# Mutating a minibinder against a Sphingomonas solaris protein

The target was the nucleotidyltransferase domain-containing protein from Sphingomonas solaris.

Target sequence: MLRRSPDPCAAVTFGAMCEQIKTAIAESLKSHPSVASAWGFGSFFRGEDYHDIDILVVIEATNGRLLDISRAIRTTLLRIEHTIGTSIDLIILTETEFESRPLRDMDQLVRITA

Starting binder: NKKKILKDFIRIAYLIFDAPQDTFEEALKEYVKKNGLGESFFVNMVEAREKGYKKIKKFFKKFKF

Predicted structure:
């Protein structure tokens, strides 16, 4: 799909906004020690028209605590949703599940965390 | 086989979509356990339900099967 060339100021603003969103997510996830990595995917990170921002969070195996950890992460990301005015679609995978490469977009992930 | 498991899971998600939260979580936990699904299916399905039925379909479209 061809994108209309943006105003030069708009293009810089979008790129800066994207980096600010990635930085905000990475910083917020530091309070969650179970997080091994986080990744962006989907239309937003492909630079396409989007309705939400797709985020994958990979966590270390936890003995039956995955739901509690997921809810804590979701609560953290809600604050970012309100700031940017866009819904975040969160997928949680354990490290073992991530290694099996279960998502269609596995080859197009954009790393958010170091 | 993953396709059969996914088909059964979608059917179960339909049946319990409107159940009270703790009923939904218990049924889903039992289903995940009985079918050897990863813990992430439980978590992602709970998240999808909280966002509505359309998210359940979107969730499954993101996976290879």
């Amino acid at each position: 799909m061809l994108r209309r060339s943006p105003d030069p100021c708009a293009a810089v603003t979008f790129g800066a906004m994207c980096e600010q969103i990635k930085t905000a997510i990475a910083e917020s996830l530091k309070s969650h020690p179970s997080v091994a990595s986080a990744w962006g995917f989907g239309s937003f990170f492909r630079g396409e028209d989007y309705h939400d921002i797709d985020i994958l969070v990979v966590i270390e195996a936890t003995n039956g605590r995955l739901l509690d950890i997921s809810r804590a992460i979701r609560t953290t990301l809600l604050r970012i949703e309100h700031t940017i005015g866009t819904s975040i679609d969160l997928i949680i995978l354990t490290e073992t599940e991530f290694e099996s490469r279960p998502l269609r977009d596995m080859d197009q992930l954009v790393r958010i965390t170091a | 086989n993953k396709k059969k498991i996914l088909k059964d899971f979608i059917r179960i998600a339909y049946l319990i979509f409107d159940a009270p939260q703790d009923t939904f979580e218990e049924a889903l936990k039992e289903y995940v356990k009985k079918n050897g699904l990863g813990e992430s299916f439980f978590v992602n399905m709970v998240e999808a339900r909280e966002k509505g039925y359309k998210k359940i379909k979107k969730f499954f479209k993101k996976f290879k099967f």

All effects on binding were estimated from computed structures, and none was tested experimentally.

## K61->R

With K61->R introduced, the binder's predicted affinity held steady. This helix 4 position hydrogen-bonded to target R104 through its backbone, which lysine and arginine can do equally well. Binder E39 lost its backbone hydrogen bond to target E97 at no evident cost. The starting design remained the parent sequence, the one to build on and compare against.

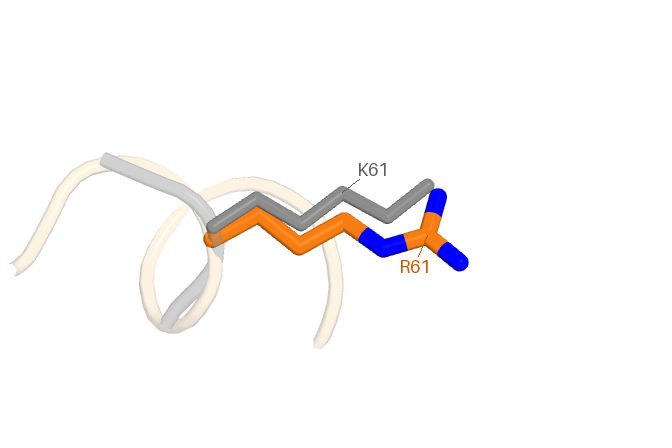
K61->R, with no target residue near enough to draw; close-ups show old side chains in gray, new ones in orange and any target residues in blue. Each close-up shows one of several predicted models, with close polar atoms joined by dashes; the discussion ignores those that don't recur across predictions.

## E39->L + N44->R + F63->Q

These mutations were expected to lower affinity. In helix 3 of the parent, E39 lay against target L66, while N44 touched target I91 and hydrogen-bonded to the backbone of I92. F63, in the binder's tail, rested on target P102 and L103. The variant could not be placed reliably on the target, and no single mutation could be blamed. All were dropped.

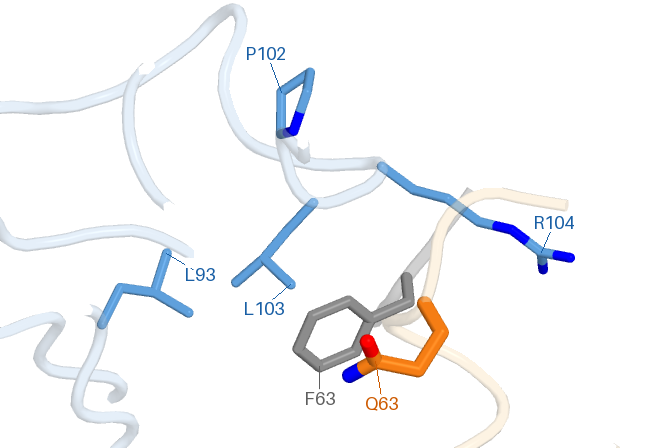
F63->Q with target L93, P102, L103 and R104.

## T23->E + K51->R

In terms of predicted binding, this pair was an improvement over the parent sequence. Position 23, in helix 2, made no lasting target contact before or after. In helix 3, K51 had formed a salt bridge with target D89 and a hydrogen bond to the backbone of I88. R51 kept both, added a salt bridge to target E81 and a hydrogen bond to S87, and lay against R74 despite their shared charge.

Arginine's broad guanidinium group can serve several partners at once, which plausibly explained the gain, although it was not tried alone. Elsewhere, binder N44 and E47 gained contacts while E39 and S40 lost some. Both mutations were carried forward.

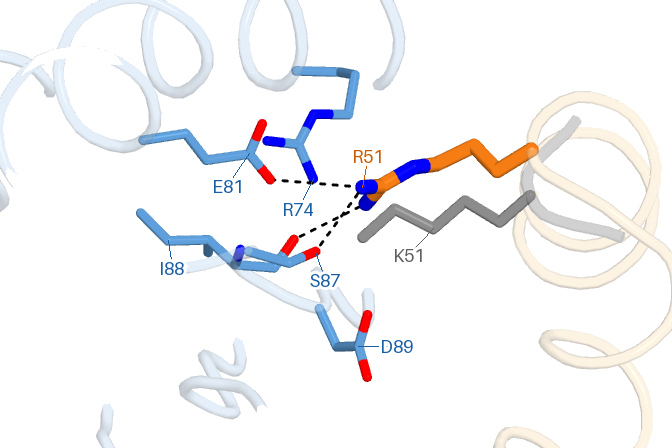
K51->R with target R74, E81, S87, I88 and D89.

## E39->F

The computed outcome of E39->F was a loss of binding. The helix 3 glutamate had rested against target L66, so a hydrophobic replacement might seem suitable, but the variant had no dependable bound structure. The ring may have been too bulky, or the charge may have mattered. E39 stayed.

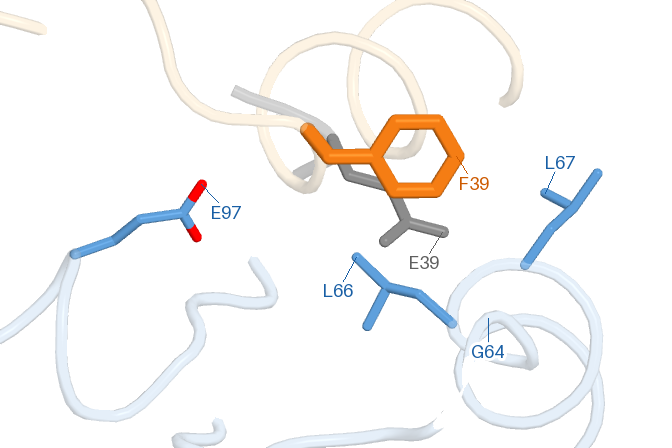
E39->F with target G64, L66, L67 and E97.

## F63->L

The predicted effect of F63->L was that binding got much stronger. The tail phenylalanine had packed against target I91, L93, P102 and L103, whereas leucine only grazed P102, L103 and R104. Meanwhile, binder E39 and S40 recovered their backbone hydrogen bonds to target E97, and S40 again met L93, although binder K64 stopped packing against target P102.

One reading is that the smaller side chain let helix 3 settle better, outweighing the lost tail contacts. This variant became the parent sequence.

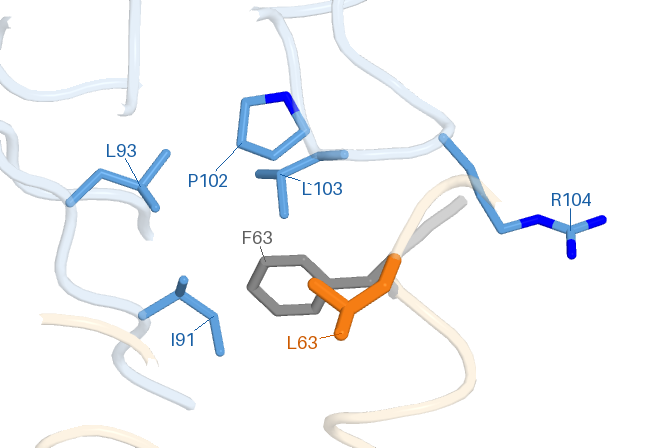
F63->L with target I91, L93, P102, L103 and R104.

## N1->S + I16->G

Judged against the parent sequence, this variant's modeled hold on the target was looser. Neither the binder's N-terminus nor position 16 in helix 1 steadily touched the target before or after, so contacts did not explain it. Glycine tends to destabilize helices and may have weakened the fold. The pair was discarded.

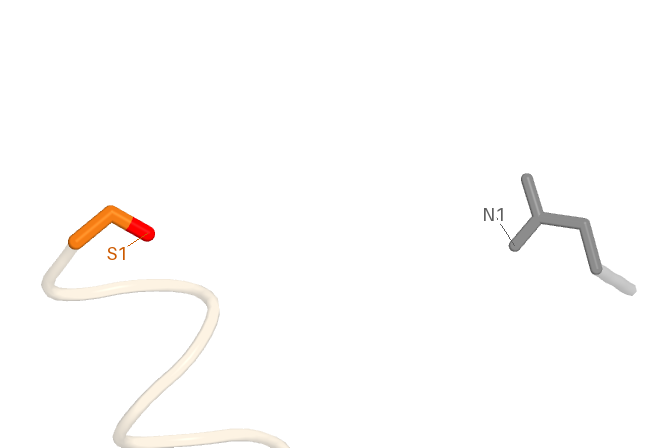
N1->S, with the old binder overlaid on the new pose and no target residue near enough to draw.

## S40->E + K61->W

With these mutations introduced, predicted affinity fell sharply. In helix 3, S40 had sat against target L93 and hydrogen-bonded to E97 through both backbone and side chain. K61, in helix 4, had only brushed target R104.

No reliable complex emerged. A longer, negative side chain beside target E97 would plausibly bring crowding and repulsion, but the tryptophan could also have contributed. Neither was kept.

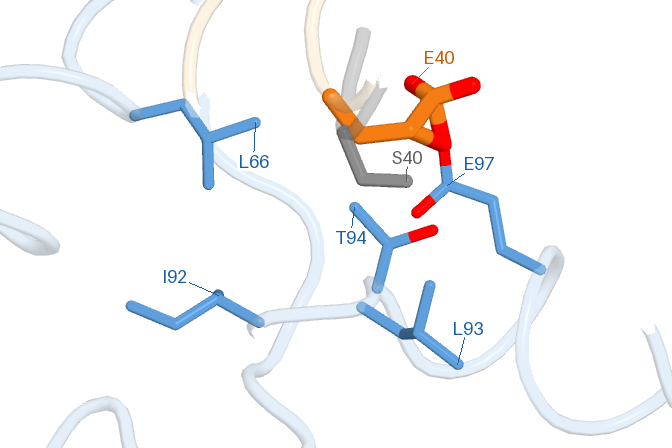
S40->E with target L66, I92, L93, T94 and E97.

## E25->L + S40->N + R51->E

This combination was expected to lower affinity greatly. Leucine could not continue the salt bridge from E25, in helix 2, to target R71. Asparagine enlarged the small residue facing target L93 and E97, and R51->E reversed a charge near target R74, where acidic E81 and D89 had also been within reach. Any of these could have hurt, and the variant's placement was too uncertain to read new contacts. The parent sequence stood.

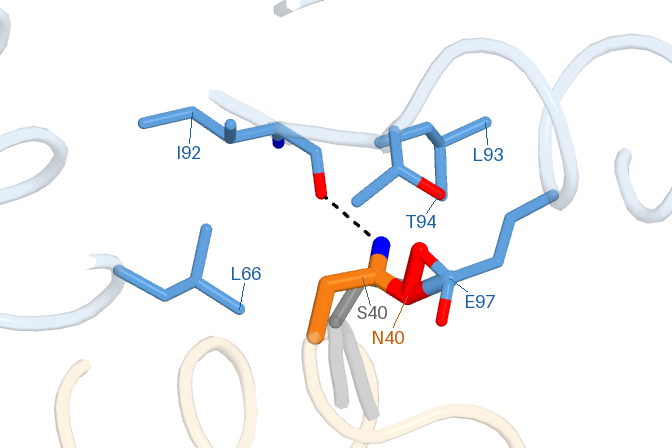
S40->N with target L66, I92, L93, T94 and E97.

## E50->K

In terms of modeled binding, E50->K was a step backward. The helix 3 glutamate had formed a salt bridge with target R71, and lysine put a positive charge beside that arginine instead. New contacts elsewhere, including a bridge from binder E47 to target R71, apparently did not make up for turning attraction into repulsion. E50 was retained.

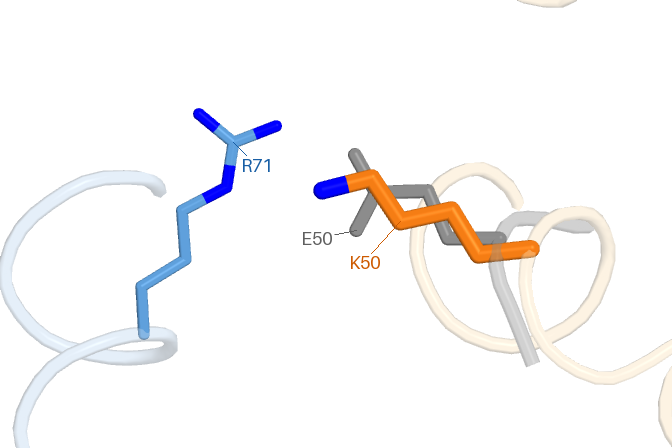
E50->K with target R71.

## L28->I + E47->D + K61->R

The predicted outcome of this set was a gain in binding. In helix 3, E47 had packed against target S70 and hydrogen-bonded to it and to the backbone of R71. The shorter aspartate formed a salt bridge with target R74 instead. Position 28, in helix 2, still had no steady target contact, and position 61 still only skimmed target R104.

The new charge pair was the most visible explanation, but no variant isolated it. All three mutations entered the parent sequence.

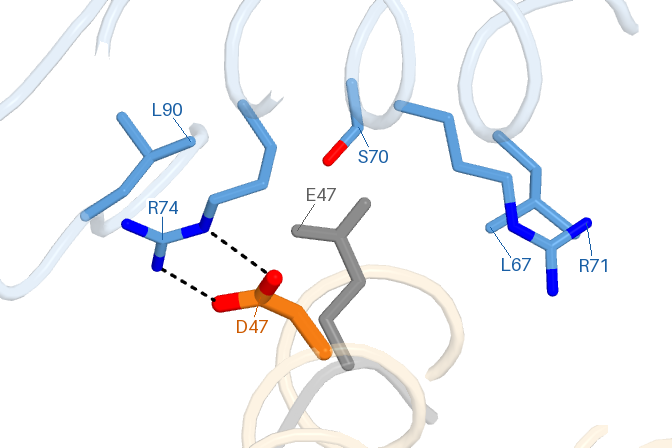
E47->D with target L67, S70, R71, R74 and L90.

## F41->Y

The expected effect of F41->Y was that binding got neither stronger nor weaker. At this position in the binder's helix 3, phenylalanine had grazed target E97 and tyrosine grazed P102. The added hydroxyl seemed to find no useful partner, and the parent kept phenylalanine.

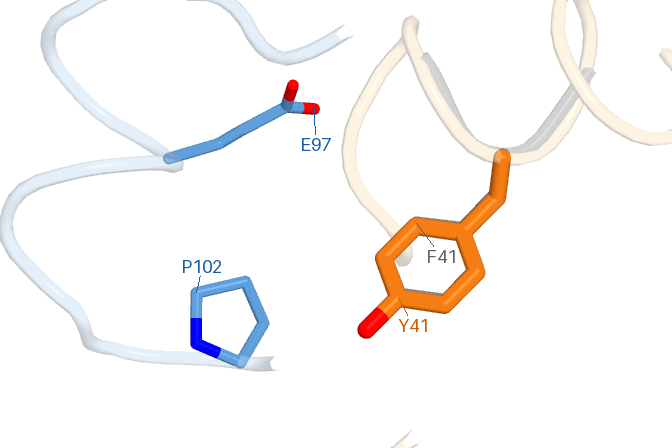
Binder F41->Y with target E97 and P102.

## S40->M + V46->D + R51->Y

Compared with the parent sequence, this variant's predicted hold was far looser. All three mutations were in helix 3. Methionine removed the hydroxyl that had bonded to target E97, and aspartate put a charge where valine had met hydrophobic target L67. Tyrosine could not reproduce arginine's salt bridges to target E81 and D89. Each was a plausible liability, but there was no trustworthy bound structure to inspect, and the set was rejected.

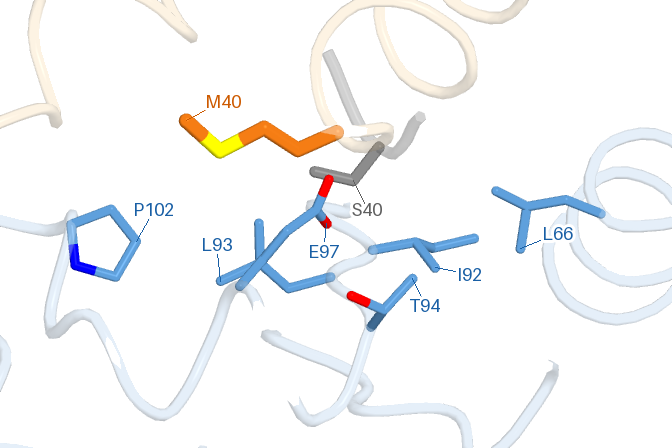
S40->M with target L66, I92, L93, T94, E97 and P102.

## F59->V + K62->N

With these helix 4 mutations introduced, computed affinity fell. Valine preserved the contact between position 59 and target I91. K62 had lain against target F41 and I91 while forming salt bridges with D54 and D89, and asparagine kept only the backbone hydrogen bond with target R104.

Lysine's long, greasy stem and charged tip seemed well matched to this mixed patch, though the smaller residue at 59 may also have cost something. Binder K58 picked up a bridge to target D54, and binder R51 lost its bridge to D89. The pair was not kept.

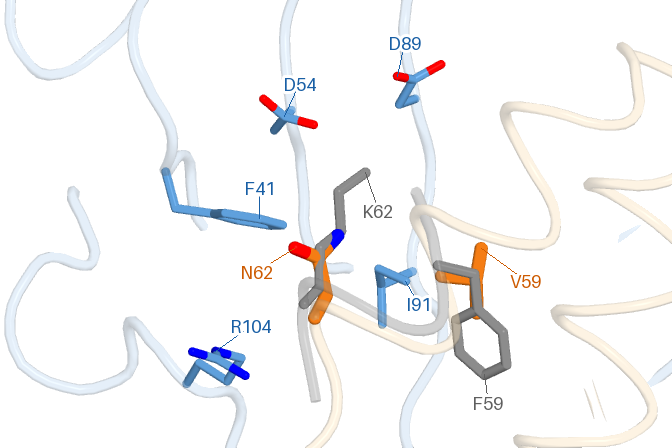
K62->N and F59->V with target F41, D54, D89, I91 and R104.

## E50->K

In the parent that now carried D47, E50->K was again expected to lower affinity. The salt bridge to target R71 once more gave way to neighboring positive charges, and added contacts from binder K55 and K64 did not rescue it. The same result in two backgrounds strengthened the case for an acidic residue here, and E50 stayed.

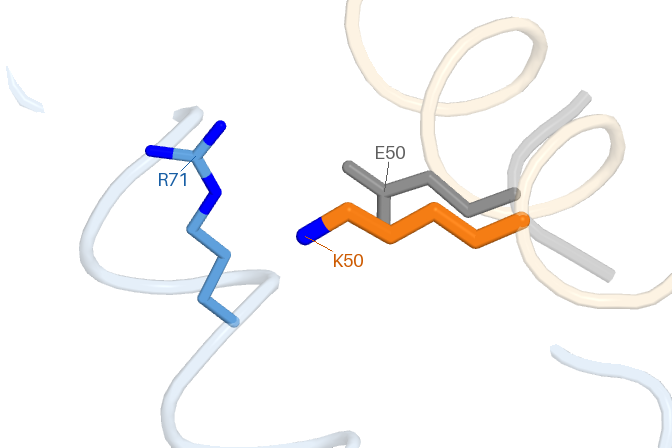
E50->K beside target R71.

## F9->L

For predicted binding, F9->L was an improvement over the parent sequence. Neither side chain at this helix 1 position made a persistent target contact. Elsewhere, binder V43 gained packing against target I92, and binder R51 lost its salt bridge to target D89. The contacts gave no clear explanation, though altered packing within the binder may have shifted helix 3. The mutation was carried forward.

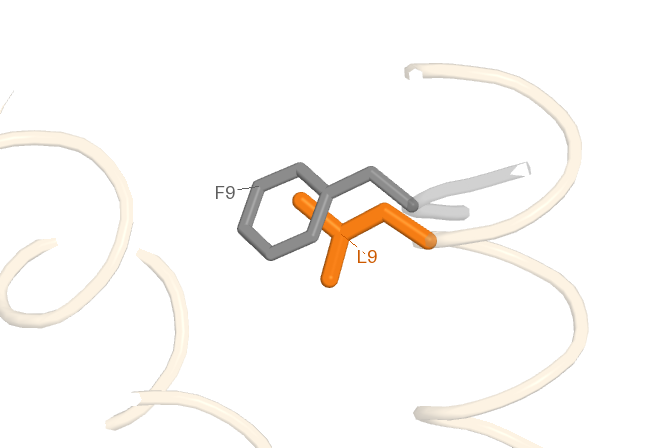
F9->L, with no target residue near enough to draw.

## N1->S

The modeled outcome of N1->S alone was no real change in binding. Neither N-terminal residue engaged the target steadily, and losing the contacts of binder V43 with target I92 and binder K58 with target D89 had no apparent cost. This pointed to I16->G as the likelier problem in the earlier pair. The parent sequence was unchanged.

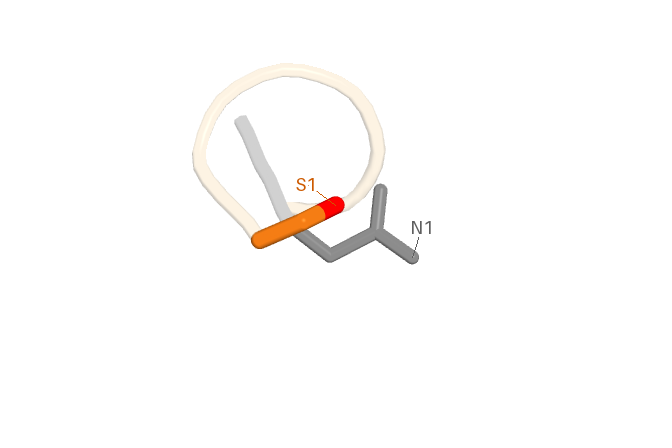
N1->S, with no target residue close enough to appear.

## The resulting design and what this target wants

The best design was the variant that introduced F9->L. It carried F9->L + T23->E + L28->I + E47->D + K51->R + K61->R + F63->L, had a confidently modeled interface, and was predicted to bind far better than the starting binder.

Final sequence: NKKKILKDLIRIAYLIFDAPQDEFEEAIKEYVKKNGLGESFFVNMVDARERGYKKIKKFFRKLKF

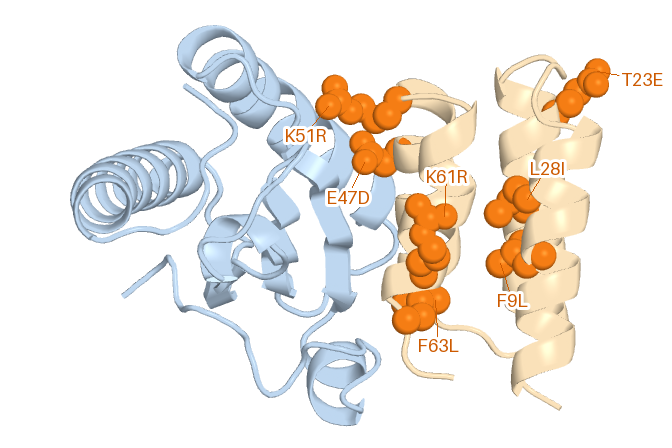
The final complex, with the target in pale blue, the binder in pale orange and side chains that differ from the start as orange spheres.

The predictions favored an interface carried mainly by binder helices 3 and 4. In helix 3, hydrophobic F42, V43 and V46 covered the patch around target L66 and L67, while E39 and the small S40 hydrogen-bonded to target E97, and N44 to the backbone of target I92. Acidic binder residues faced the target's arginines, with E25 and E50 at R71 and D47 at R74.

The target's acidic side favored long, positive side chains: binder R51 reached E81, and binder K55, K58 and K62 met the cluster of D52, D54 and D89. Binder F59 and K62 also covered target I91, and the backbone around the tail bonded to target P102 and R104. Leucine was preferred to phenylalanine at binder positions 63 and 9, even with little or no direct contact.

The predictions argued against lysine at binder position 50 and phenylalanine at 39. On the weaker evidence of combined mutations, they also discouraged enlarging S40, putting a charge at V46, removing the positive charge of R51 or K62, and placing glycine in helix 1.